# Editing a minibinder against MutT

The target is DNA mismatch repair protein MutT, from Bacillales.

Target sequence: MSIIVGTGAVVQDADGRVLLLLRGKDPEMNKWSIPGGKVDPYETSQNAIVREVEEETGLRVQIERLLCIDETIRPEQEQHLLSLIYLVQAVSGEPENREPQKHAQMRWFAANELPPAAEIASFSQQALTLAFKQTESPIQPS

Starting binder sequence: LNSNLSPAGRRAPRQNQEMLDLLAEIIDAAGLELDYEEGRRLIRLIKDFRVSGDPDAAHREYTEFGQQVLARAKREAAAR

Predicted starting complex, target first:
């Protein structure tokens, strides 16, 4: 069994909305997902996610931090997919669905506009929860 | 695998972020050469941190192992 590395991005705009893509192919066709893809050989995950977001959406982004790590284990294919999911800010470019063969739609969502969880790809759900939380503990800002 | 949402991630957010950043650094340094058993152990140690009654000790165990893995990955990358 081998580890395959992927990346994903919660892309935020200045208003705190997130950019989602409606999947036009399996797996999870017809569910909303974050932009992302596999890391190319000899490419860092940070460079991969910046490249993937631009390729899919036309946006240039700046990475804020790694939000979470998602695992998908496929025993039948002897694969372990590890996805590094980054929080990123859109800094320039005009949003455009650049891969319409893969994504039926591209759309910005505020927290109160998110599709139902059943319509969100499973690998995106935790990242979106994290992206919209403001404070989950009594830790004081300093 | 999301330690940010766990009780330990809420109690020790700096340690949680440090663990995630180190894993990303290891993966980026190792690339296609990432050892499967070492990768599994790193992920397991993050999961142990999530439920640990002693998060400082869990974080230390992870960091000590992760820094050894990172150092070797950097040496091997430089040799290529």
């Amino acid at each position: 069994m081998s580890i395959i590395v992927g990346t994903g991005a919660v892309v935020q705009d200045a208003d705190g909305r997130v950019l989602l893509l409606l999947r036009g192919k399996d797996p999870e066709m017809n569910k909303w997902s974050i932009p992302g893809g596999k890391v190319d050989p000899y490419e860092t995950s940070q460079n991969a996610i910046v490249r993937e977001v631009e390729e899919e959406t036309g946006l240039r982004v700046q990475i804020e931090r790694l939000l979470c790590i998602d695992e998908t284990i496929r025993p039948e294919q002897e694969q372990h997919l590890l996805s590094l999911i980054y929080l990123v800010q859109a800094v320039s470019g005009e949003p455009e669905n650049r891969e319409p063969q893969k994504h039926a739609q591209m759309r910005w969502f505020a927290a109160n506009e998110l599709p139902p969880a059943a319509e969100i790809a499973s690998f995106s759900q935790q990242a979106l929860t994290l992206a919209f939380k403001q404070t989950e503990s009594p830790i004081q800002p300093s | 695998l999301n330690s940010n949402l766990s009780p330990a991630g809420r109690r020790a957010p700096r340690q949680n972020q440090e663990m995630l950043d180190l894993l990303a650094e290891i993966i980026d340094a190792a690339g296609l050469e990432l050892d499967y058993e070492e990768g599994r152990r790193l992920i397991r140690l993050i999961k142990d941190f999530r439920v640990s009654g002693d998060p400082d000790a869990a974080h230390r165990e992870y960091t000590e192992f992760g820094q050894q893995v990172l150092a070797r990955a950097k040496r091997e990358a430089a040799a290529r």

All structures here, and all judgments of whether an edit helps or hurts binding, are computed rather than measured.

## L to I at position 5, I to M at 27, Y to V at 36

This mutant ranks far worse than the start, which remains the working design. Originally, binder L5 rests on target L130, binder I27 on target V5 and L84, and binder Y36 on the target's first three residues. The mutant cannot be placed reliably, and no single edit can be blamed.

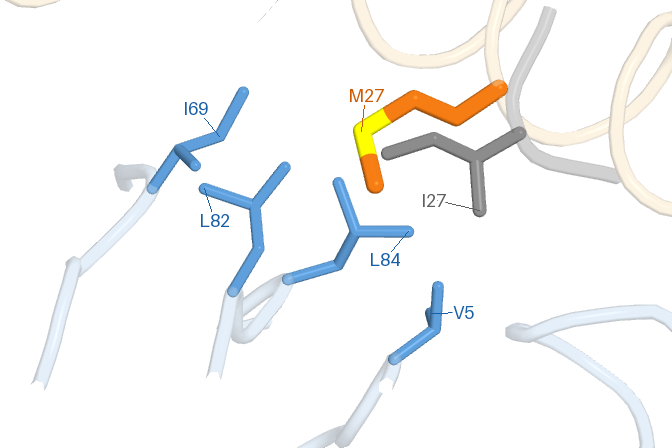
I to M at position 27 near target V5, I69, L82 and L84, with the old side chain gray, the new one orange and target residues blue. Throughout, dashed lines are the polar contacts of just the one model drawn; only those that persist from model to model count as bonds in the text.

## Y to R at position 36

The edit is predicted to weaken binding greatly. Y36, in the binder's second helix, lies against target M1, S2 and I3, while the arginine mutant has no dependable fit. A flexible, charged chain probably cannot replace the broad ring on this patch.

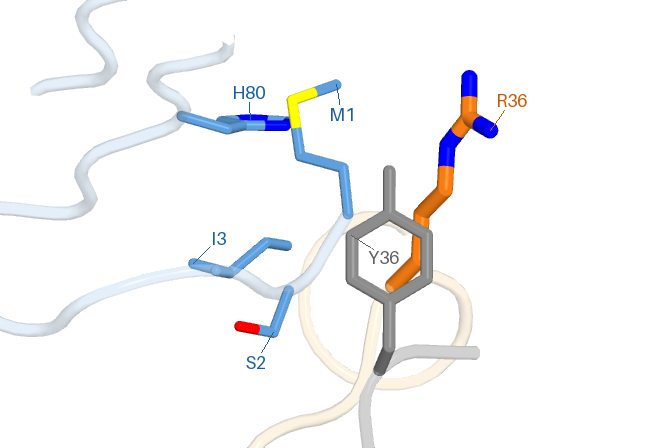
Y to R at position 36, beside target M1, S2, I3 and H80.

## L to V at position 20, I to M at 27, D to M at 28

Together these first-helix edits are computed to be very unfavorable, and the binder's placement becomes uncertain. Binder L20 normally meets target L66 and I69, while binder D28 hydrogen-bonds to target S45 and Q46. Valine has less reach and methionine lacks the carboxylate, so either could matter, as could the change at 27.

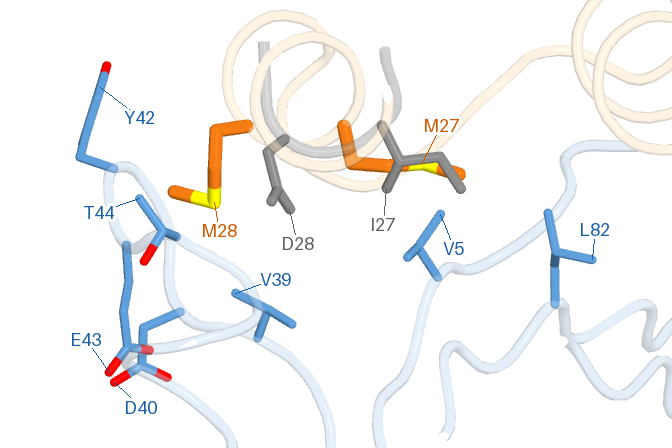
D to M at position 28 and I to M at 27, with target V5, E43, T44 and L82.

## L to S at position 1, I to W at 27

The pair ranks far worse and yields no trustworthy complex. Binder L1 had contacted target I69 and shared a backbone hydrogen bond with it. Tryptophan may be too bulky for the space beside target V5 and L84, though its effect is not isolated.

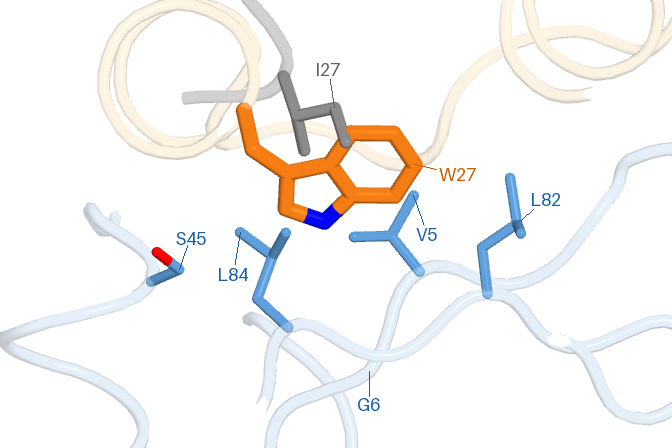
I to W at position 27, among target V5, G6, S45, L82 and L84.

## L to Q at position 5, R to Q at 40, K to L at 47

Predicted binding falls sharply, and the new contacts are uncertain. Binder L5 had touched target L130, and binder R40 only grazed target I3. Leucine cannot keep the salt bridge from binder K47 to target E71, which is one plausible cause.

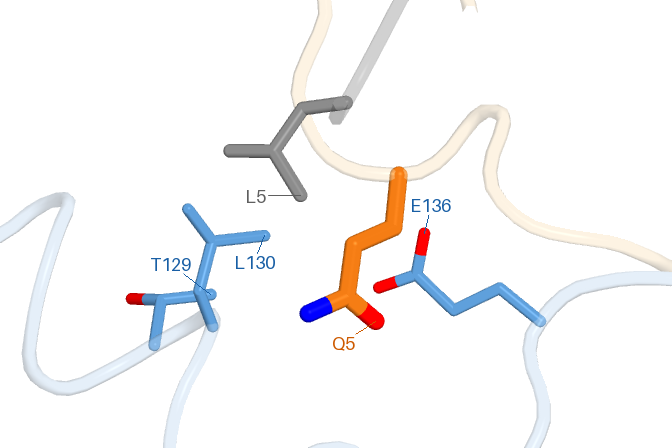
L to Q at position 5, overlaid on the earlier pose near target T129, L130 and E136.

## I to R at position 43

This single edit is predicted to be very harmful, leaving no credible bound arrangement. From the second helix, binder I43 presses against target E71 and L82. Arginine might seem a good partner for the glutamate, but the result suggests that nonpolar packing matters more here.

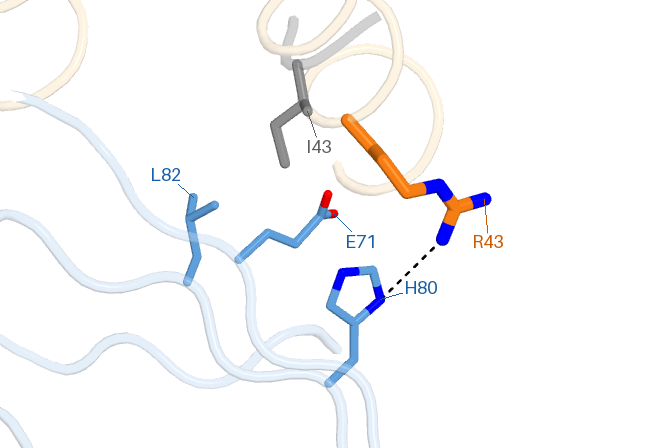
I to R at position 43, facing target E71, H80 and L82.

## L to T at position 5, P to K at 55, F to Y at 65

The mutant ranks better and becomes the working design. Binder position 5 gives up target L130, while 55 and 65, in the third helix, have no lasting target contact before or after.

The binder shifts: its Y36 gains a hydrogen bond to target H80 and its I43 reaches target I69, which binder L1 and L20 release. The new seating may explain the gain, but no individual edit can take credit.

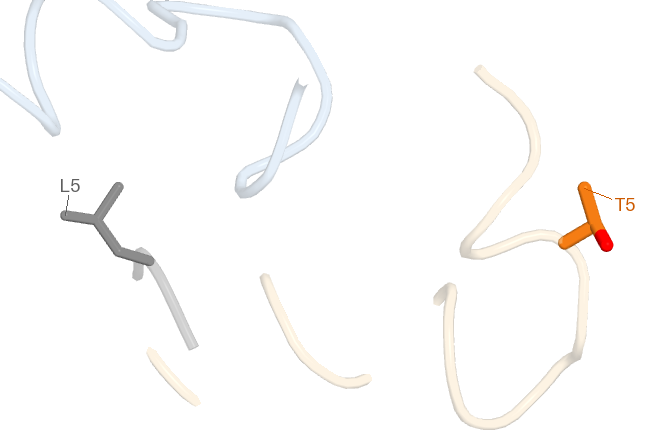
L to T at position 5, with the old binder overlaid on the new pose and no target residue near enough to draw.

## Y to F at position 36, I to V at 43

These conservative edits are predicted to weaken binding. Binder V43 keeps target I69, E71 and L82. Binder F36 still meets target M1 and H80 but loses S2, I3 and the hydrogen bond to H80. That points toward the missing hydroxyl, although the smaller valine may contribute.

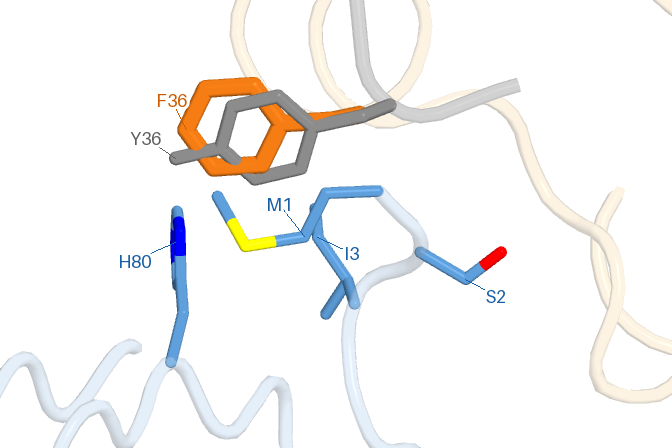
Y to F at position 36, with target M1, S2, I3 and H80.

## L to V at position 20, A to F at 24

A far worse ranking follows, without a reliable structure of the complex. Binder L20 had rested on target L66, and binder A24 only brushed target L66, L84 and Y86. A large ring could crowd that gap, or the branched valine could suit the helix poorly.

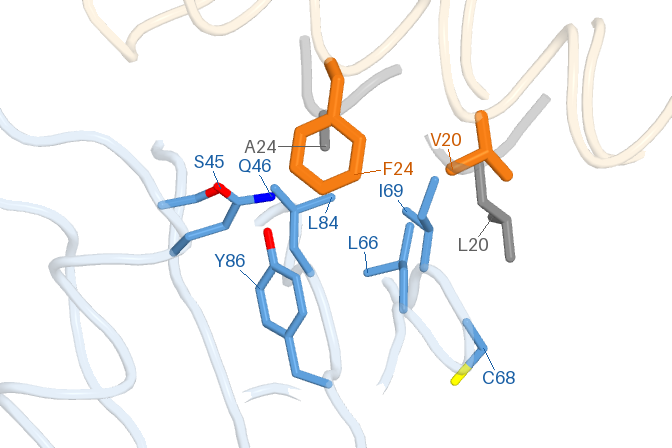
A to F at position 24 and L to V at 20, near target L66, I69, L84 and Y86.

## D to L at position 28, Y to V at 36, R to F at 40

The combination is computed to be highly unfavorable, and its contacts cannot be trusted. Binder R40 was peripheral, but the other edits remove the groups that hydrogen-bond to target S45 and H80. Greasy side chains are probably poor substitutes for these polar attachments.

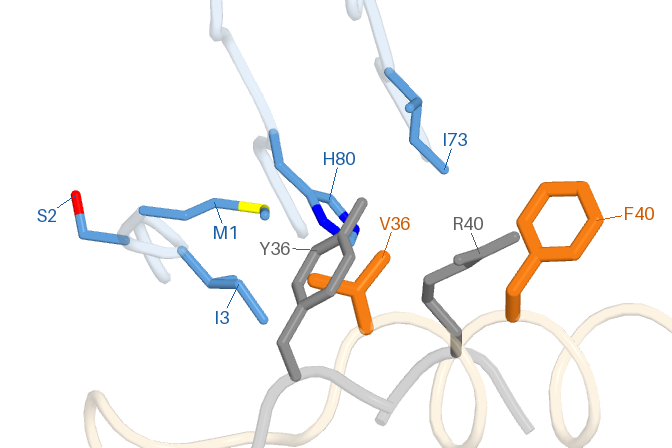
Y to V at position 36 and R to F at 40, by target M1, I3, I73 and H80.

## I to M at position 27, I to L at 43, I to L at 46

This mutant ranks far below the working design. The binder shifts, and its M27 adds target L82 to V5 and L84, while its positions 43 and 46 lose touch with target I69. Binder Y36 loses its hydrogen bond to target H80, though binder L32 gains a backbone one to target V5. Since all three edits stay hydrophobic, shape seems to matter.

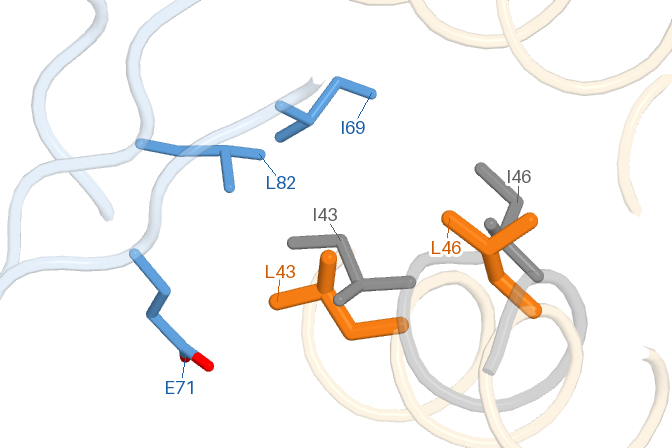
I to L at positions 43 and 46, opposite target I69, E71 and L82.

## Q to Y at position 17

Much weaker binding is predicted. Binder Q17, in the first helix, lies against target R65 and hydrogen-bonds to the backbone of target L66. Tyrosine keeps the R65 contact but hydrogen-bonds to that residue instead. Glutamine's amide appears better suited to reaching the strand's backbone.

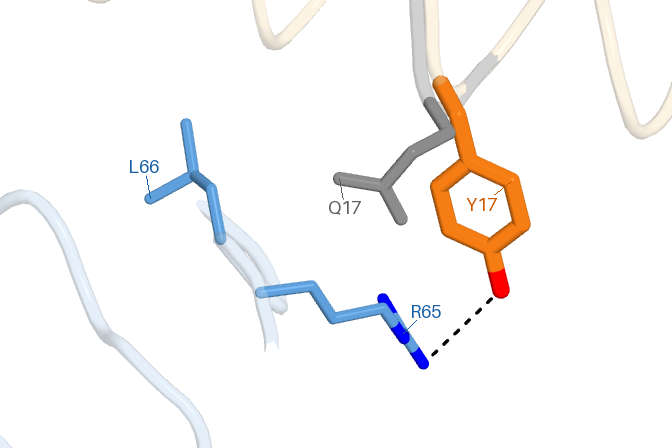
Q to Y at position 17, next to target R65 and L66.

## Y to L at position 36, K to Y at 47

The two edits are predicted to be very harmful, with no convincing placement on the target. They remove the ring that covers target M1 through I3 and the charge that pairs with target E71. Either loss could be responsible.

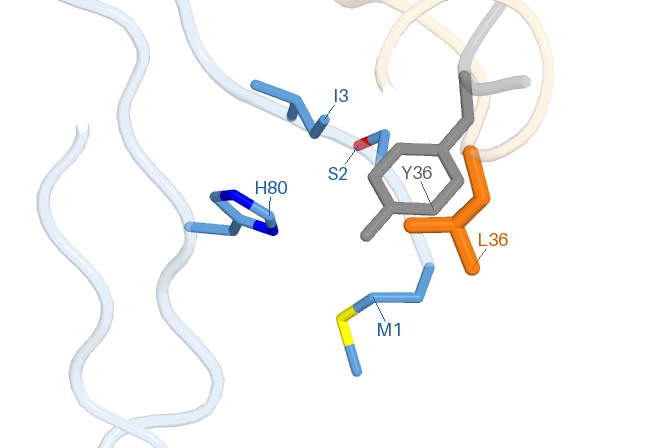
Y to L at position 36, alongside target M1, S2, I3 and H80.

## S to Y at position 3, D to I at 21

Here the ranking is far worse. Binder position 3, in a loop, still has no stable target contact, and binder position 21 still only skims target L66. Binder I43 loses target I69, but the contacts do little to explain so large a drop.

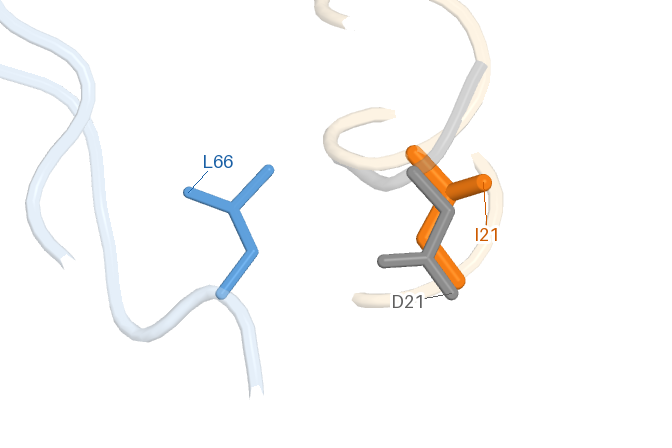
D to I at position 21, near target L66.

## A to R at position 24, Y to S at 36, R to F at 40

The set is computed to be strongly unfavorable. Binder R24 now reaches target Q46 and Y86, and binder F40 settles on target I3 and H80. However, binder S36 hardly reaches the target's first residues, and binder Q17 and I43 lose target R65 and I69, respectively. The added contacts apparently cannot repay these losses.

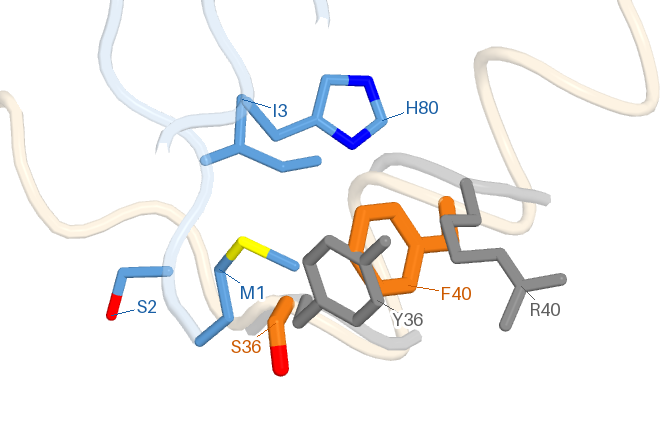
Y to S at position 36 and R to F at 40, with target M1, S2, I3 and H80.

## L to A at position 23, I to E at 27, I to Y at 43

Binding is predicted to weaken severely, and the bound geometry is unclear. The original binder residues covered a hydrophobic strand surface comprising target V5, I69, L82 and L84. Trimming one, charging another and enlarging the third could each spoil that fit.

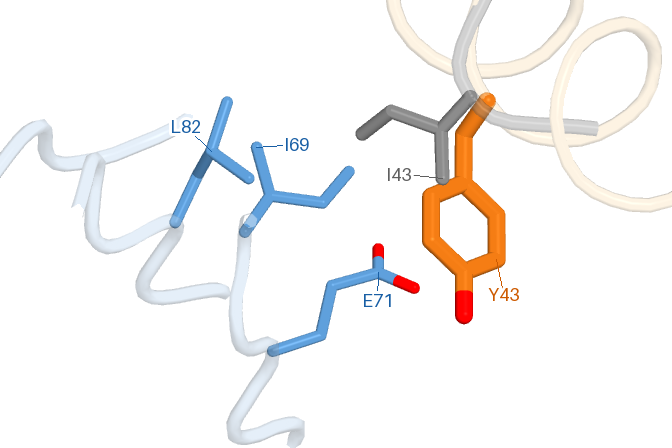
I to Y at position 43, overlaid on the earlier pose beside target I69, E71 and L82.

## L to V at position 20, L to H at 34, R to E at 40

This mutant ranks far worse and cannot be positioned with confidence. Binder L34 and R40 had only light contact around target I3, while binder L20 sat on target L66. Every mutant with valine at 20 has fared badly, but none carries it alone.

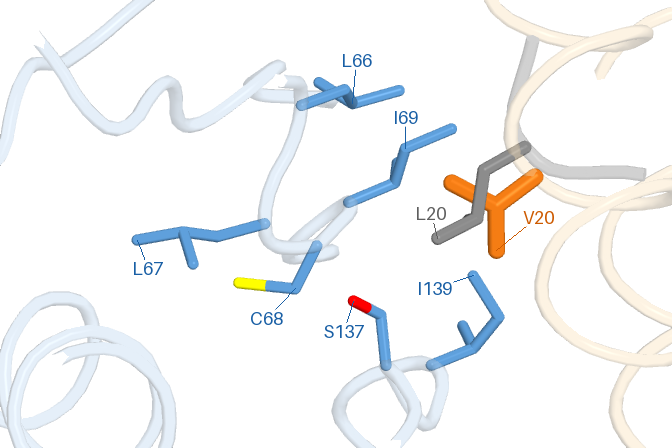
L to V at position 20, near target L66, L67, C68 and I69.

## I to V at position 27

The edit is predicted to be helpful and joins the working design. Valine keeps target V5 and L84 with one carbon fewer. Binder L32 gains a backbone hydrogen bond to target V5, and binder E33 touches and hydrogen-bonds to target S2, although binder Y36 loses its bond to target H80. A smaller side chain may let the neighboring segment settle along the target's first strand.

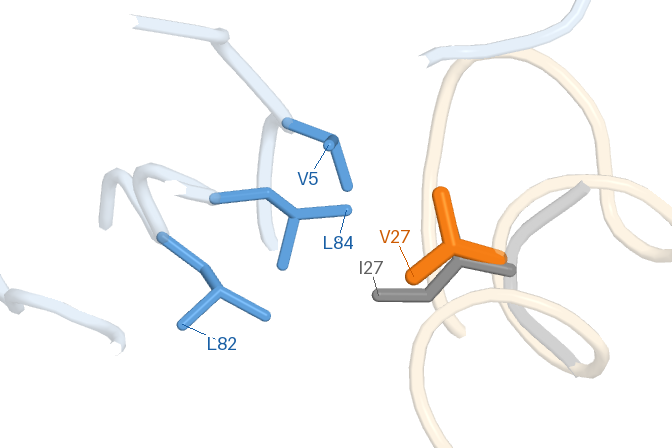
I to V at position 27, with target V5, L82 and L84.

## P to M at position 13, V to A at 27

Stronger binding is predicted, and both edits are kept. Binder A27 retains target V5 but releases L84, while binder L23 gains target L82 and binder L34 gains target V5. Binder position 13 has no persistent target contact either way. Removing proline may steady the first helix, or alanine may let its neighbors approach, and this mutant cannot separate the two.

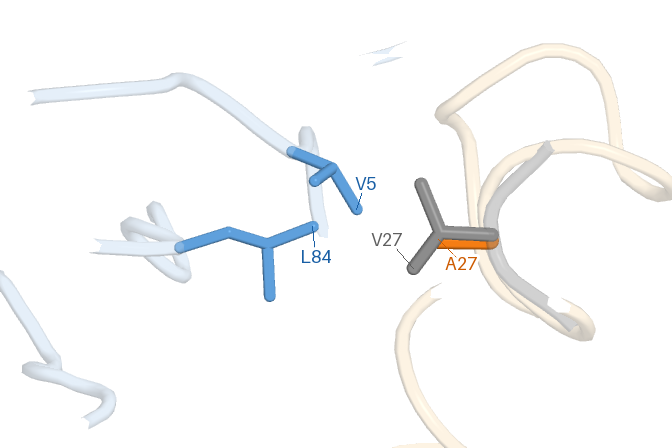
V to A at position 27, beside target V5 and L84.

## The final design and what the target wants

This last mutant is the best overall, ranking far better than the start with a confidently predicted interface. It carries T5, M13, A27, K55 and Y65.

Final binder sequence: LNSNTSPAGRRAMRQNQEMLDLLAEIADAAGLELDYEEGRRLIRLIKDFRVSGDKDAAHREYTEYGQQVLARAKREAAAR

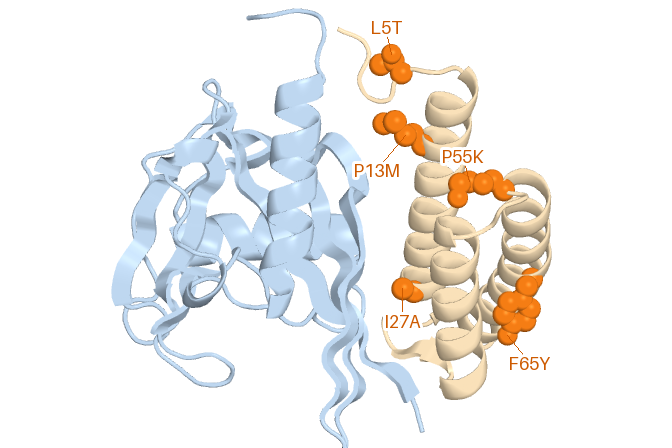
The final complex, with the target pale blue, the binder pale orange and side chains that differ from the start as orange spheres.

The predictions favor closely fitting nonpolar side chains over the target's strands: binder L20 on target L66, and binder L23 and I43 on target I69 and L82. At binder position 27, facing target V5, they favor something small and nonpolar. Valine helps on its own, while alanine appears only alongside another edit.

Around this center, the favored design keeps an amide at binder 17 for the backbone of target L66, a carboxylate at binder 28 for target S45, and a positive charge at binder 47 for target E71, although the last two are never edited alone. Binder L32, L34 and Y36 form backbone hydrogen bonds with target V5, I3 and M1, respectively. Tyrosine is preferred at 36, where it covers target M1, S2, I3 and H80, even though its hydrogen bond to H80 is dispensable.

The predictions most directly disfavor arginine at binder 36 or 43 and tyrosine at 17. Combined edits also caution against long, bulky or charged residues at 27, valine at 20, and giving up the tyrosine at 36 for extra contacts elsewhere.